The target was ribosomal protein L7/L12 from Allokutzneria, possibly a single domain of it.

Target sequence: MKIVPEGCDEFDVILLDAPGPRTPTLRIIREVTGWSIAEAREKIDNTPVLLLEATRKWRADQLKRRLADVGAKAEVRASE

Starting nanobody, numbered sequentially along the chain: QVQLVESGGGLVQAGGSLRLSCAASGSTSLLFYMGWYRQAPGKQRDFLAVIGYFGRTKYADSVKGRFTISRDNAKNTAYLQMNSLKVEDTAVYYCAAGESRPLPSGYWGQGTQVTVSS

Every structure and every verdict on binding here is a prediction from a computed interface, not a measurement.

## Step 1: F54S

F54S, in CDR2, ranked far worse than the starting design, which served as the first baseline. The binder's Phe54 had rested against target Thr33, Trp35, Leu50, Leu51 and Glu53, while its backbone hydrogen-bonded to Glu53. With serine there, the nanobody could not be placed reliably on the target. A small polar side chain probably left this largely hydrophobic patch uncovered, and the edit was dropped.

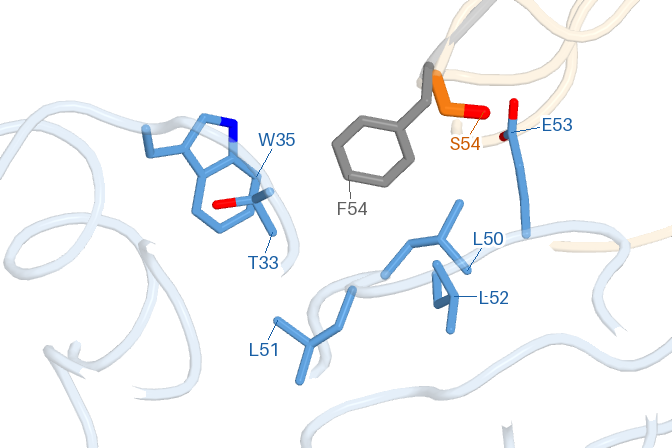
F54S is laid onto the baseline pose near target Trp35, Leu50 and Leu51, with the old side chain gray, the new one orange and target residues blue. Dashes in these pictures mark polar contacts in a single prediction; the text goes by what most predictions agree on, which may be fewer bonds.

## Step 2: R101G

The CDR3 edit R101G was predicted to destabilize the complex. Arg101 had formed a salt bridge with target Glu10, and the glycine variant had no dependable binding pose. Glycine removes the charge and also loosens the backbone, so either effect could have contributed. Arg101 stayed.

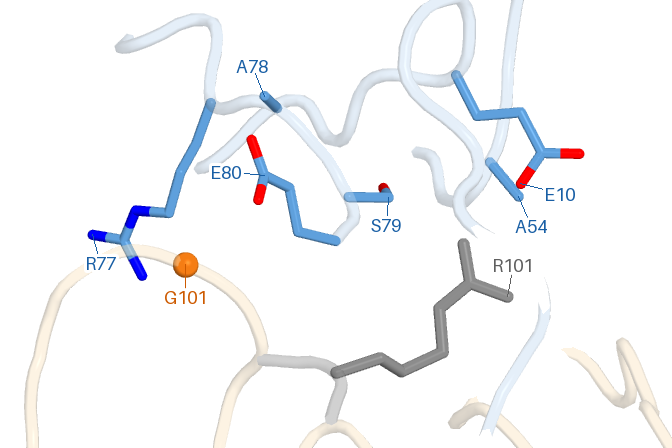
R101G is overlaid on the baseline pose beside target Glu10, Ser79 and Glu80.

## Step 3: F32D

F32D, in CDR1, was predicted to be very harmful. The ring of Phe32 had covered target Ile14, Val49 and Leu50, and no convincing arrangement of the complex emerged with aspartate. Those aliphatic side chains offer a carboxylate nothing in exchange for the water it must shed, which likely explains the result. The baseline kept Phe32.

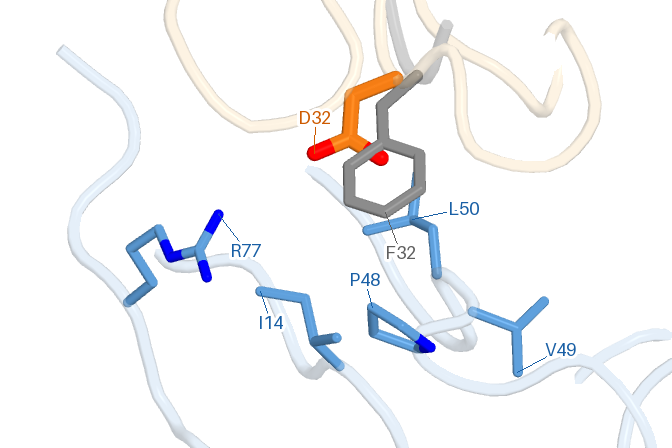
F32D is shown on the baseline pose with target Ile14, Val49 and Leu50.

## Step 4: F54L

With F54L, the design ranked worse and was set aside. Its pose was uncertain, so there was no telling which of phenylalanine's contacts around target Trp35, Leu50 and Leu51 survived. The penalty was smaller than for serine, suggesting that hydrophobicity supplied part of what this CDR2 position needed, while the larger, flat ring supplied more.

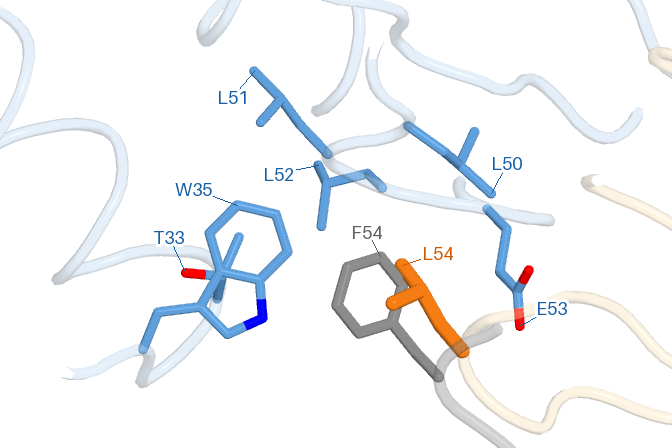
F54L appears among target Thr33, Trp35, Leu50, Leu51 and Glu53.

## Step 5: K58D

The charge reversal K58D, in CDR2, was predicted to destabilize the complex strongly. Lys58 had only grazed target Glu10, yet the aspartate variant could not be positioned with confidence. Repulsion from that glutamate was one possibility, but so faint a contact did not explain so large an effect. Lysine was retained.

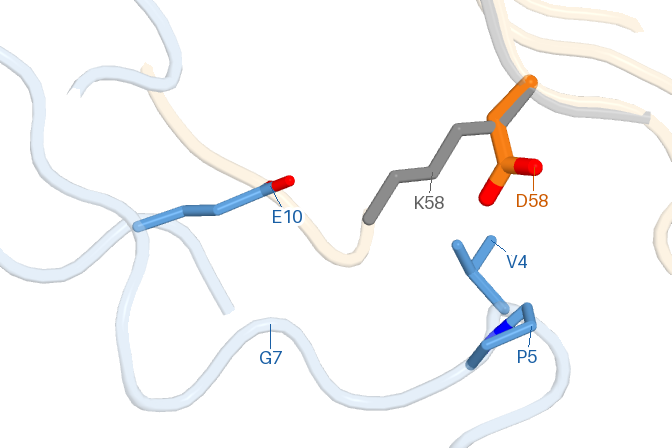
K58D is superimposed on the baseline pose near target Val4, Pro5, Gly7 and Glu10.

## Step 6: Y33A

Y33A ranked far worse than the baseline and was discarded. In CDR1, Tyr33 had both leaned on target Asp12 and hydrogen-bonded to it, whereas the alanine variant gave no trustworthy pose. Tyrosine offers a broad surface and a hydroxyl suited to a carboxylate, and a methyl group presumably could replace neither.

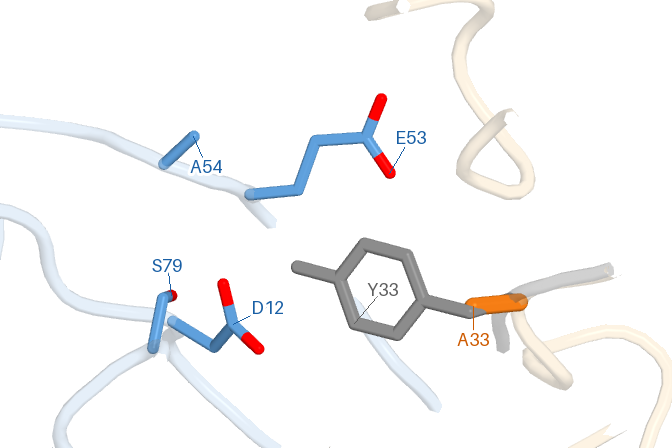
Y33A is placed on the baseline pose with target Asp12, Glu53, Ala54 and Ser79.

## Step 7: R101K

R101K was predicted to be harmless, ranking about level with the baseline. In place of arginine's salt bridge to target Glu10, Lys101 hydrogen-bonded to the backbone of target Ser79. Elsewhere, the binder's Leu30 lost its packing against target Pro48, and its Arg56 lost a hydrogen bond to the backbone of target Ala54.

Taken with the glycine result, this suggested that a long, positive side chain mattered more than that particular salt bridge. With no gain, the edit was not carried forward.

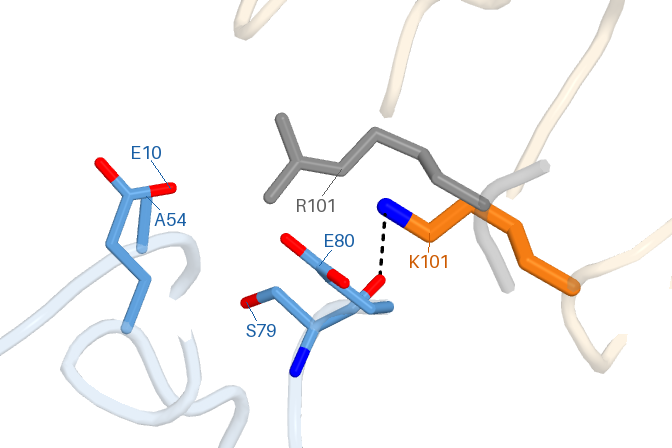
R101K is shown with target Glu10, Ala54, Ser79 and Glu80.

## Step 8: K58H

K58H was predicted to do considerable harm. Lysine's marginal contact with target Glu10 gave way to a complex with no well-defined pose. Histidine is mostly neutral, so charge repulsion could not account for both edits at this position. Lysine's positive charge or flexible reach may have been needed, although its baseline contacts did not show why. Lys58 remained.

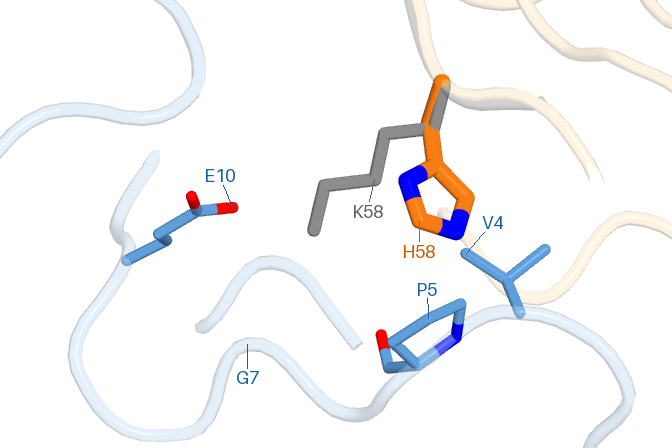
K58H is overlaid on the baseline pose beside target Val4, Pro5, Gly7 and Glu10.

## Step 9: S100R

S100R, in CDR3, ranked better and became the new baseline. Ser100 had made no consistent contact with the target, while Arg100 lay against target Arg77. This brought two positive charges close together, but arginines can pack through their flat guanidinium groups and aliphatic stems. The added contact apparently outweighed the repulsion, perhaps helped by the binder's Glu99, which already formed a salt bridge with the same Arg77.

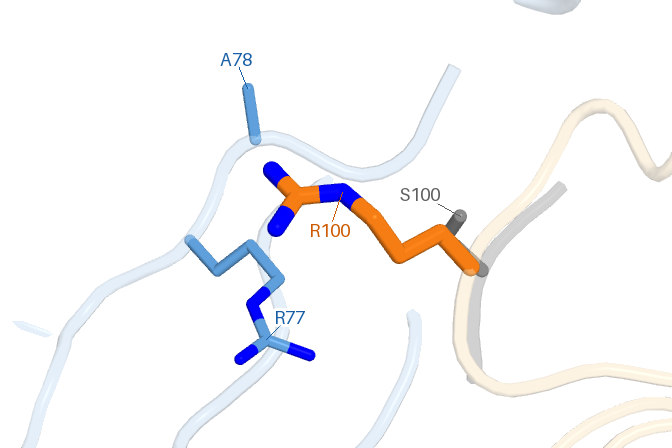
S100R is drawn next to target Arg77 and Ala78.

## Step 10: G52D

Made on the baseline carrying Arg100, G52D was predicted to be strongly destabilizing. Gly52, in CDR2, had just brushed target Glu53, and the variant had no reliable placement. Aspartate may have crowded the site and repelled that glutamate, which was the hydrogen-bond partner for the backbone of binder residues 53 to 56. Glycine was kept.

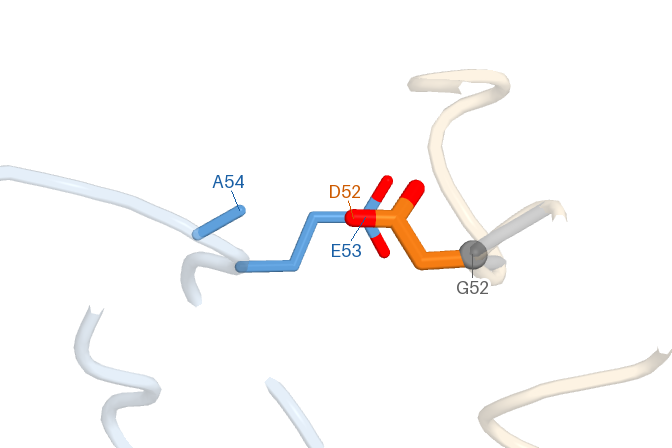
G52D is laid onto the baseline pose near target Glu53 and Ala54.

## Step 11: R100K

R100K left the ranking essentially unchanged. Like arginine, the binder's Lys100 rested against target Arg77 despite their matching charges. The benefit over serine therefore seemed to come from a side chain long enough to reach the target, with no special need for a guanidinium group. Arg100 stayed in the baseline.

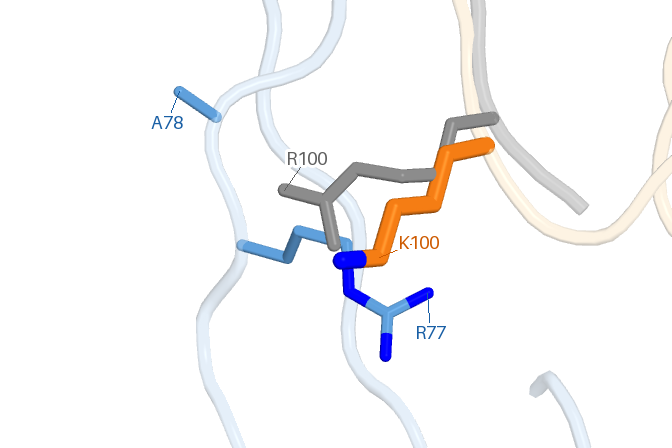
R100K appears alongside target Arg77 and Ala78.

## Step 12: P102S

The CDR3 edit P102S was predicted to stabilize the complex greatly, and it joined S100R in the baseline. Pro102 had packed against target Glu80. Ser102 kept that contact, reached target Val4 and added a hydrogen bond to the Glu80 backbone.

Its neighbours in the loop changed too. Arg100 gained a hydrogen bond to the backbone of target Ala78 and contact with Glu80, while Arg101 traded its earlier hydrogen bond to target Ser79 for one between their backbones. Proline restricts backbone geometry and has no amide hydrogen to donate, so replacing it plausibly let CDR3 settle along the last residues of the target chain.

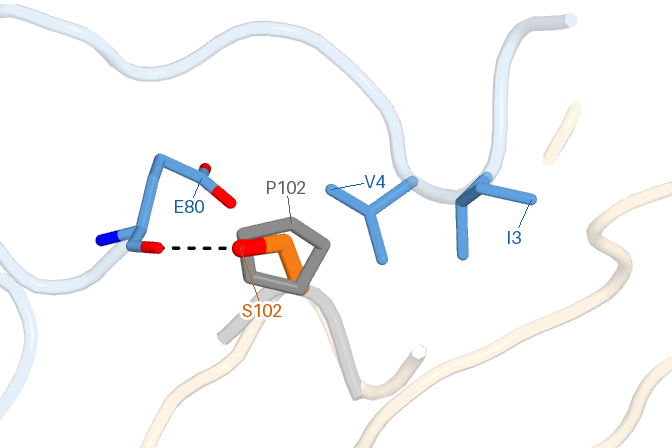
P102S is shown with target Ile3, Val4 and Glu80.

## Step 13: Y33H

Against the updated baseline, Y33H ranked far worse. His33 hardly reached target Asp12, where tyrosine had supplied both packing and a hydrogen bond. The binder's Arg101 also lost its packing and salt bridge with target Glu80. Since alanine had fared badly too, the position seemed to need tyrosine's length and hydroxyl, for which a shorter polar ring was no substitute. The edit was dropped.

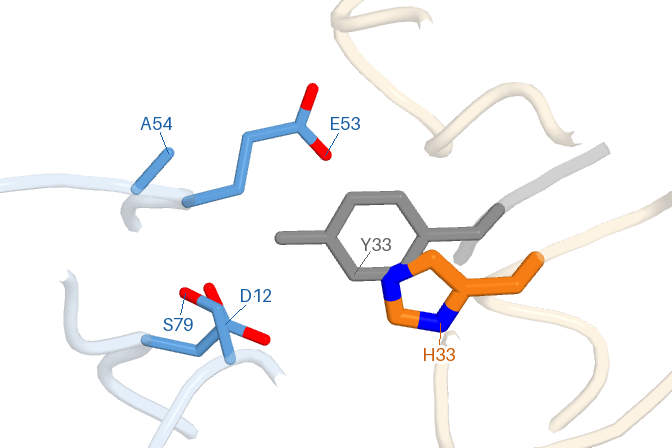
Y33H is drawn with target Asp12, Glu53, Ala54 and Ser79.

## Step 14: F54G

A large destabilization was predicted for F54G. Without the side chain that had covered the target patch around Trp35 and Leu50, no credible pose was found. Glycine could in principle still make the backbone hydrogen bond to target Glu53, so lost packing was the likelier cause. That reading also fitted the heavy penalty for serine and the milder one for leucine. Phe54 was retained.

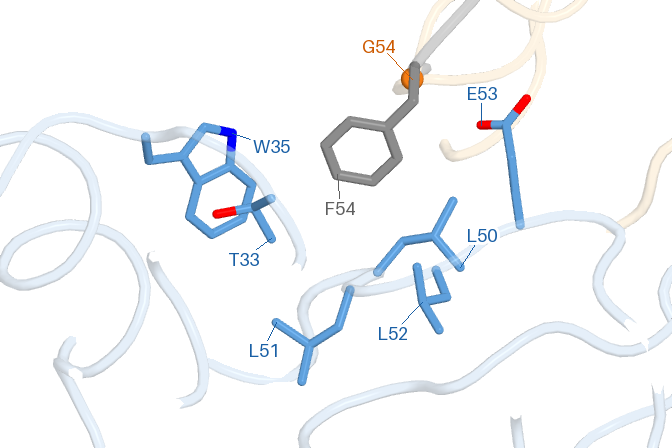
F54G appears with target Thr33, Trp35, Leu50, Leu51 and Glu53.

## Step 15: Y53I

Y53I, in CDR2, was predicted to be harmful and was not adopted. Ile53 preserved the backbone hydrogen bond to target Glu53 and picked up contact with target Leu50, but gave up tyrosine's hydrogen bond to target Lys43. The binder's Arg100 also lost its bond to the backbone of target Ala78. The new hydrophobic contact apparently did not make up for the polar ones.

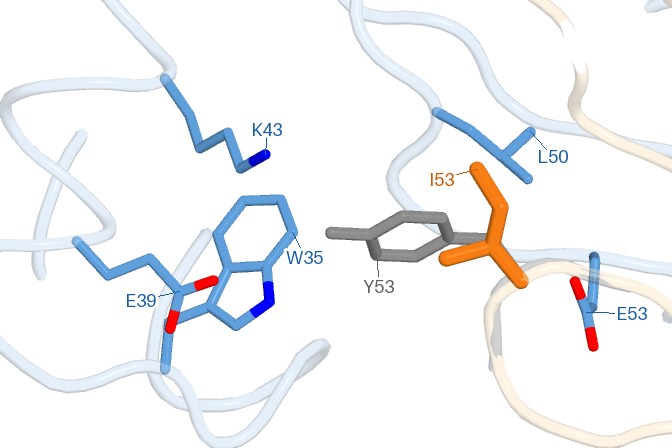
Y53I is shown among target Trp35, Lys43, Leu50 and Glu53.

## Step 16: L30G

The CDR1 edit L30G ranked far worse, leaving the baseline as it was. Leu30 had made only glancing contact with target Pro48, and Gly30 made no lasting contact at all, a local difference too small to explain the outcome.

The binder's Tyr53 gained packing against target Trp35, but CDR3 lost ground. Arg100 no longer bonded to the backbone of target Ala78, and Arg101 lost both its backbone bond with target Ser79 and its salt bridge with target Glu80. A more flexible CDR1 may have changed how the whole nanobody sat.

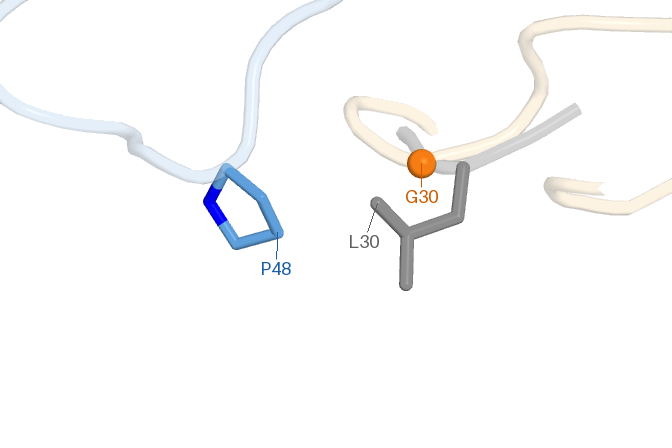
L30G is drawn beside target Pro48.

## The final design and what the target favors

The best design overall was S100R+P102S, which ranked far better than the start and had a confidently predicted interface.

Final sequence: QVQLVESGGGLVQAGGSLRLSCAASGSTSLLFYMGWYRQAPGKQRDFLAVIGYFGRTKYADSVKGRFTISRDNAKNTAYLQMNSLKVEDTAVYYCAAGERRSLPSGYWGQGTQVTVSS

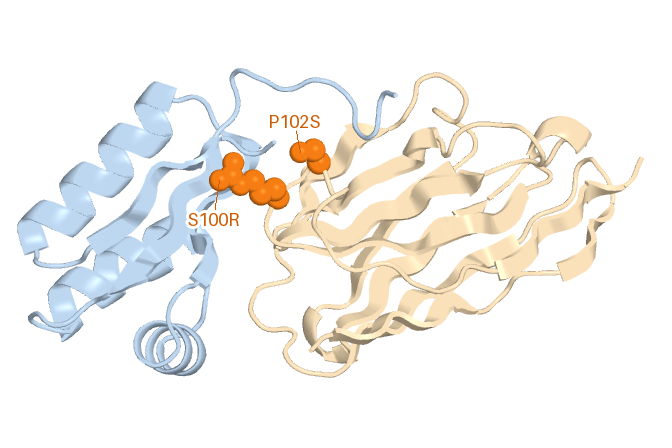
The whole final complex is shown with the target pale blue, the binder pale orange and the side chains of S100R+P102S as orange spheres.

The predictions favored keeping the aromatic residues of CDR1 and CDR2. Phe54 covered the target patch around Trp35, Leu50 and Leu51, and Phe32 covered target Ile14, Val49 and Leu50. Tyr33 and Tyr53 reached the target's Asp12 and Lys43, respectively, while the CDR2 backbone held target Glu53. Every smaller replacement tried at these positions ranked worse or far worse.

In CDR3, the predictions favored long, positive side chains at 100 and 101, where arginine and lysine ranked alike, and serine over proline at 102. This stretch followed the target from Arg77 to Glu80. In the final model, the binder's Lys58 met target Pro5 and the Glu6 backbone. Its Glu99 paired with target Arg77, and framework Tyr37, Gln44 and Phe47 contacted the target's N-terminal segment, although those four positions were never edited.

Beyond shrinking the aromatics, the predictions argued against aspartate at binder positions 32, 52 or 58, histidine at 58, and glycine at 30 or 101. They also favored keeping Leu30, Gly52 and Lys58, each of which was costly to replace even when it scarcely touched the target.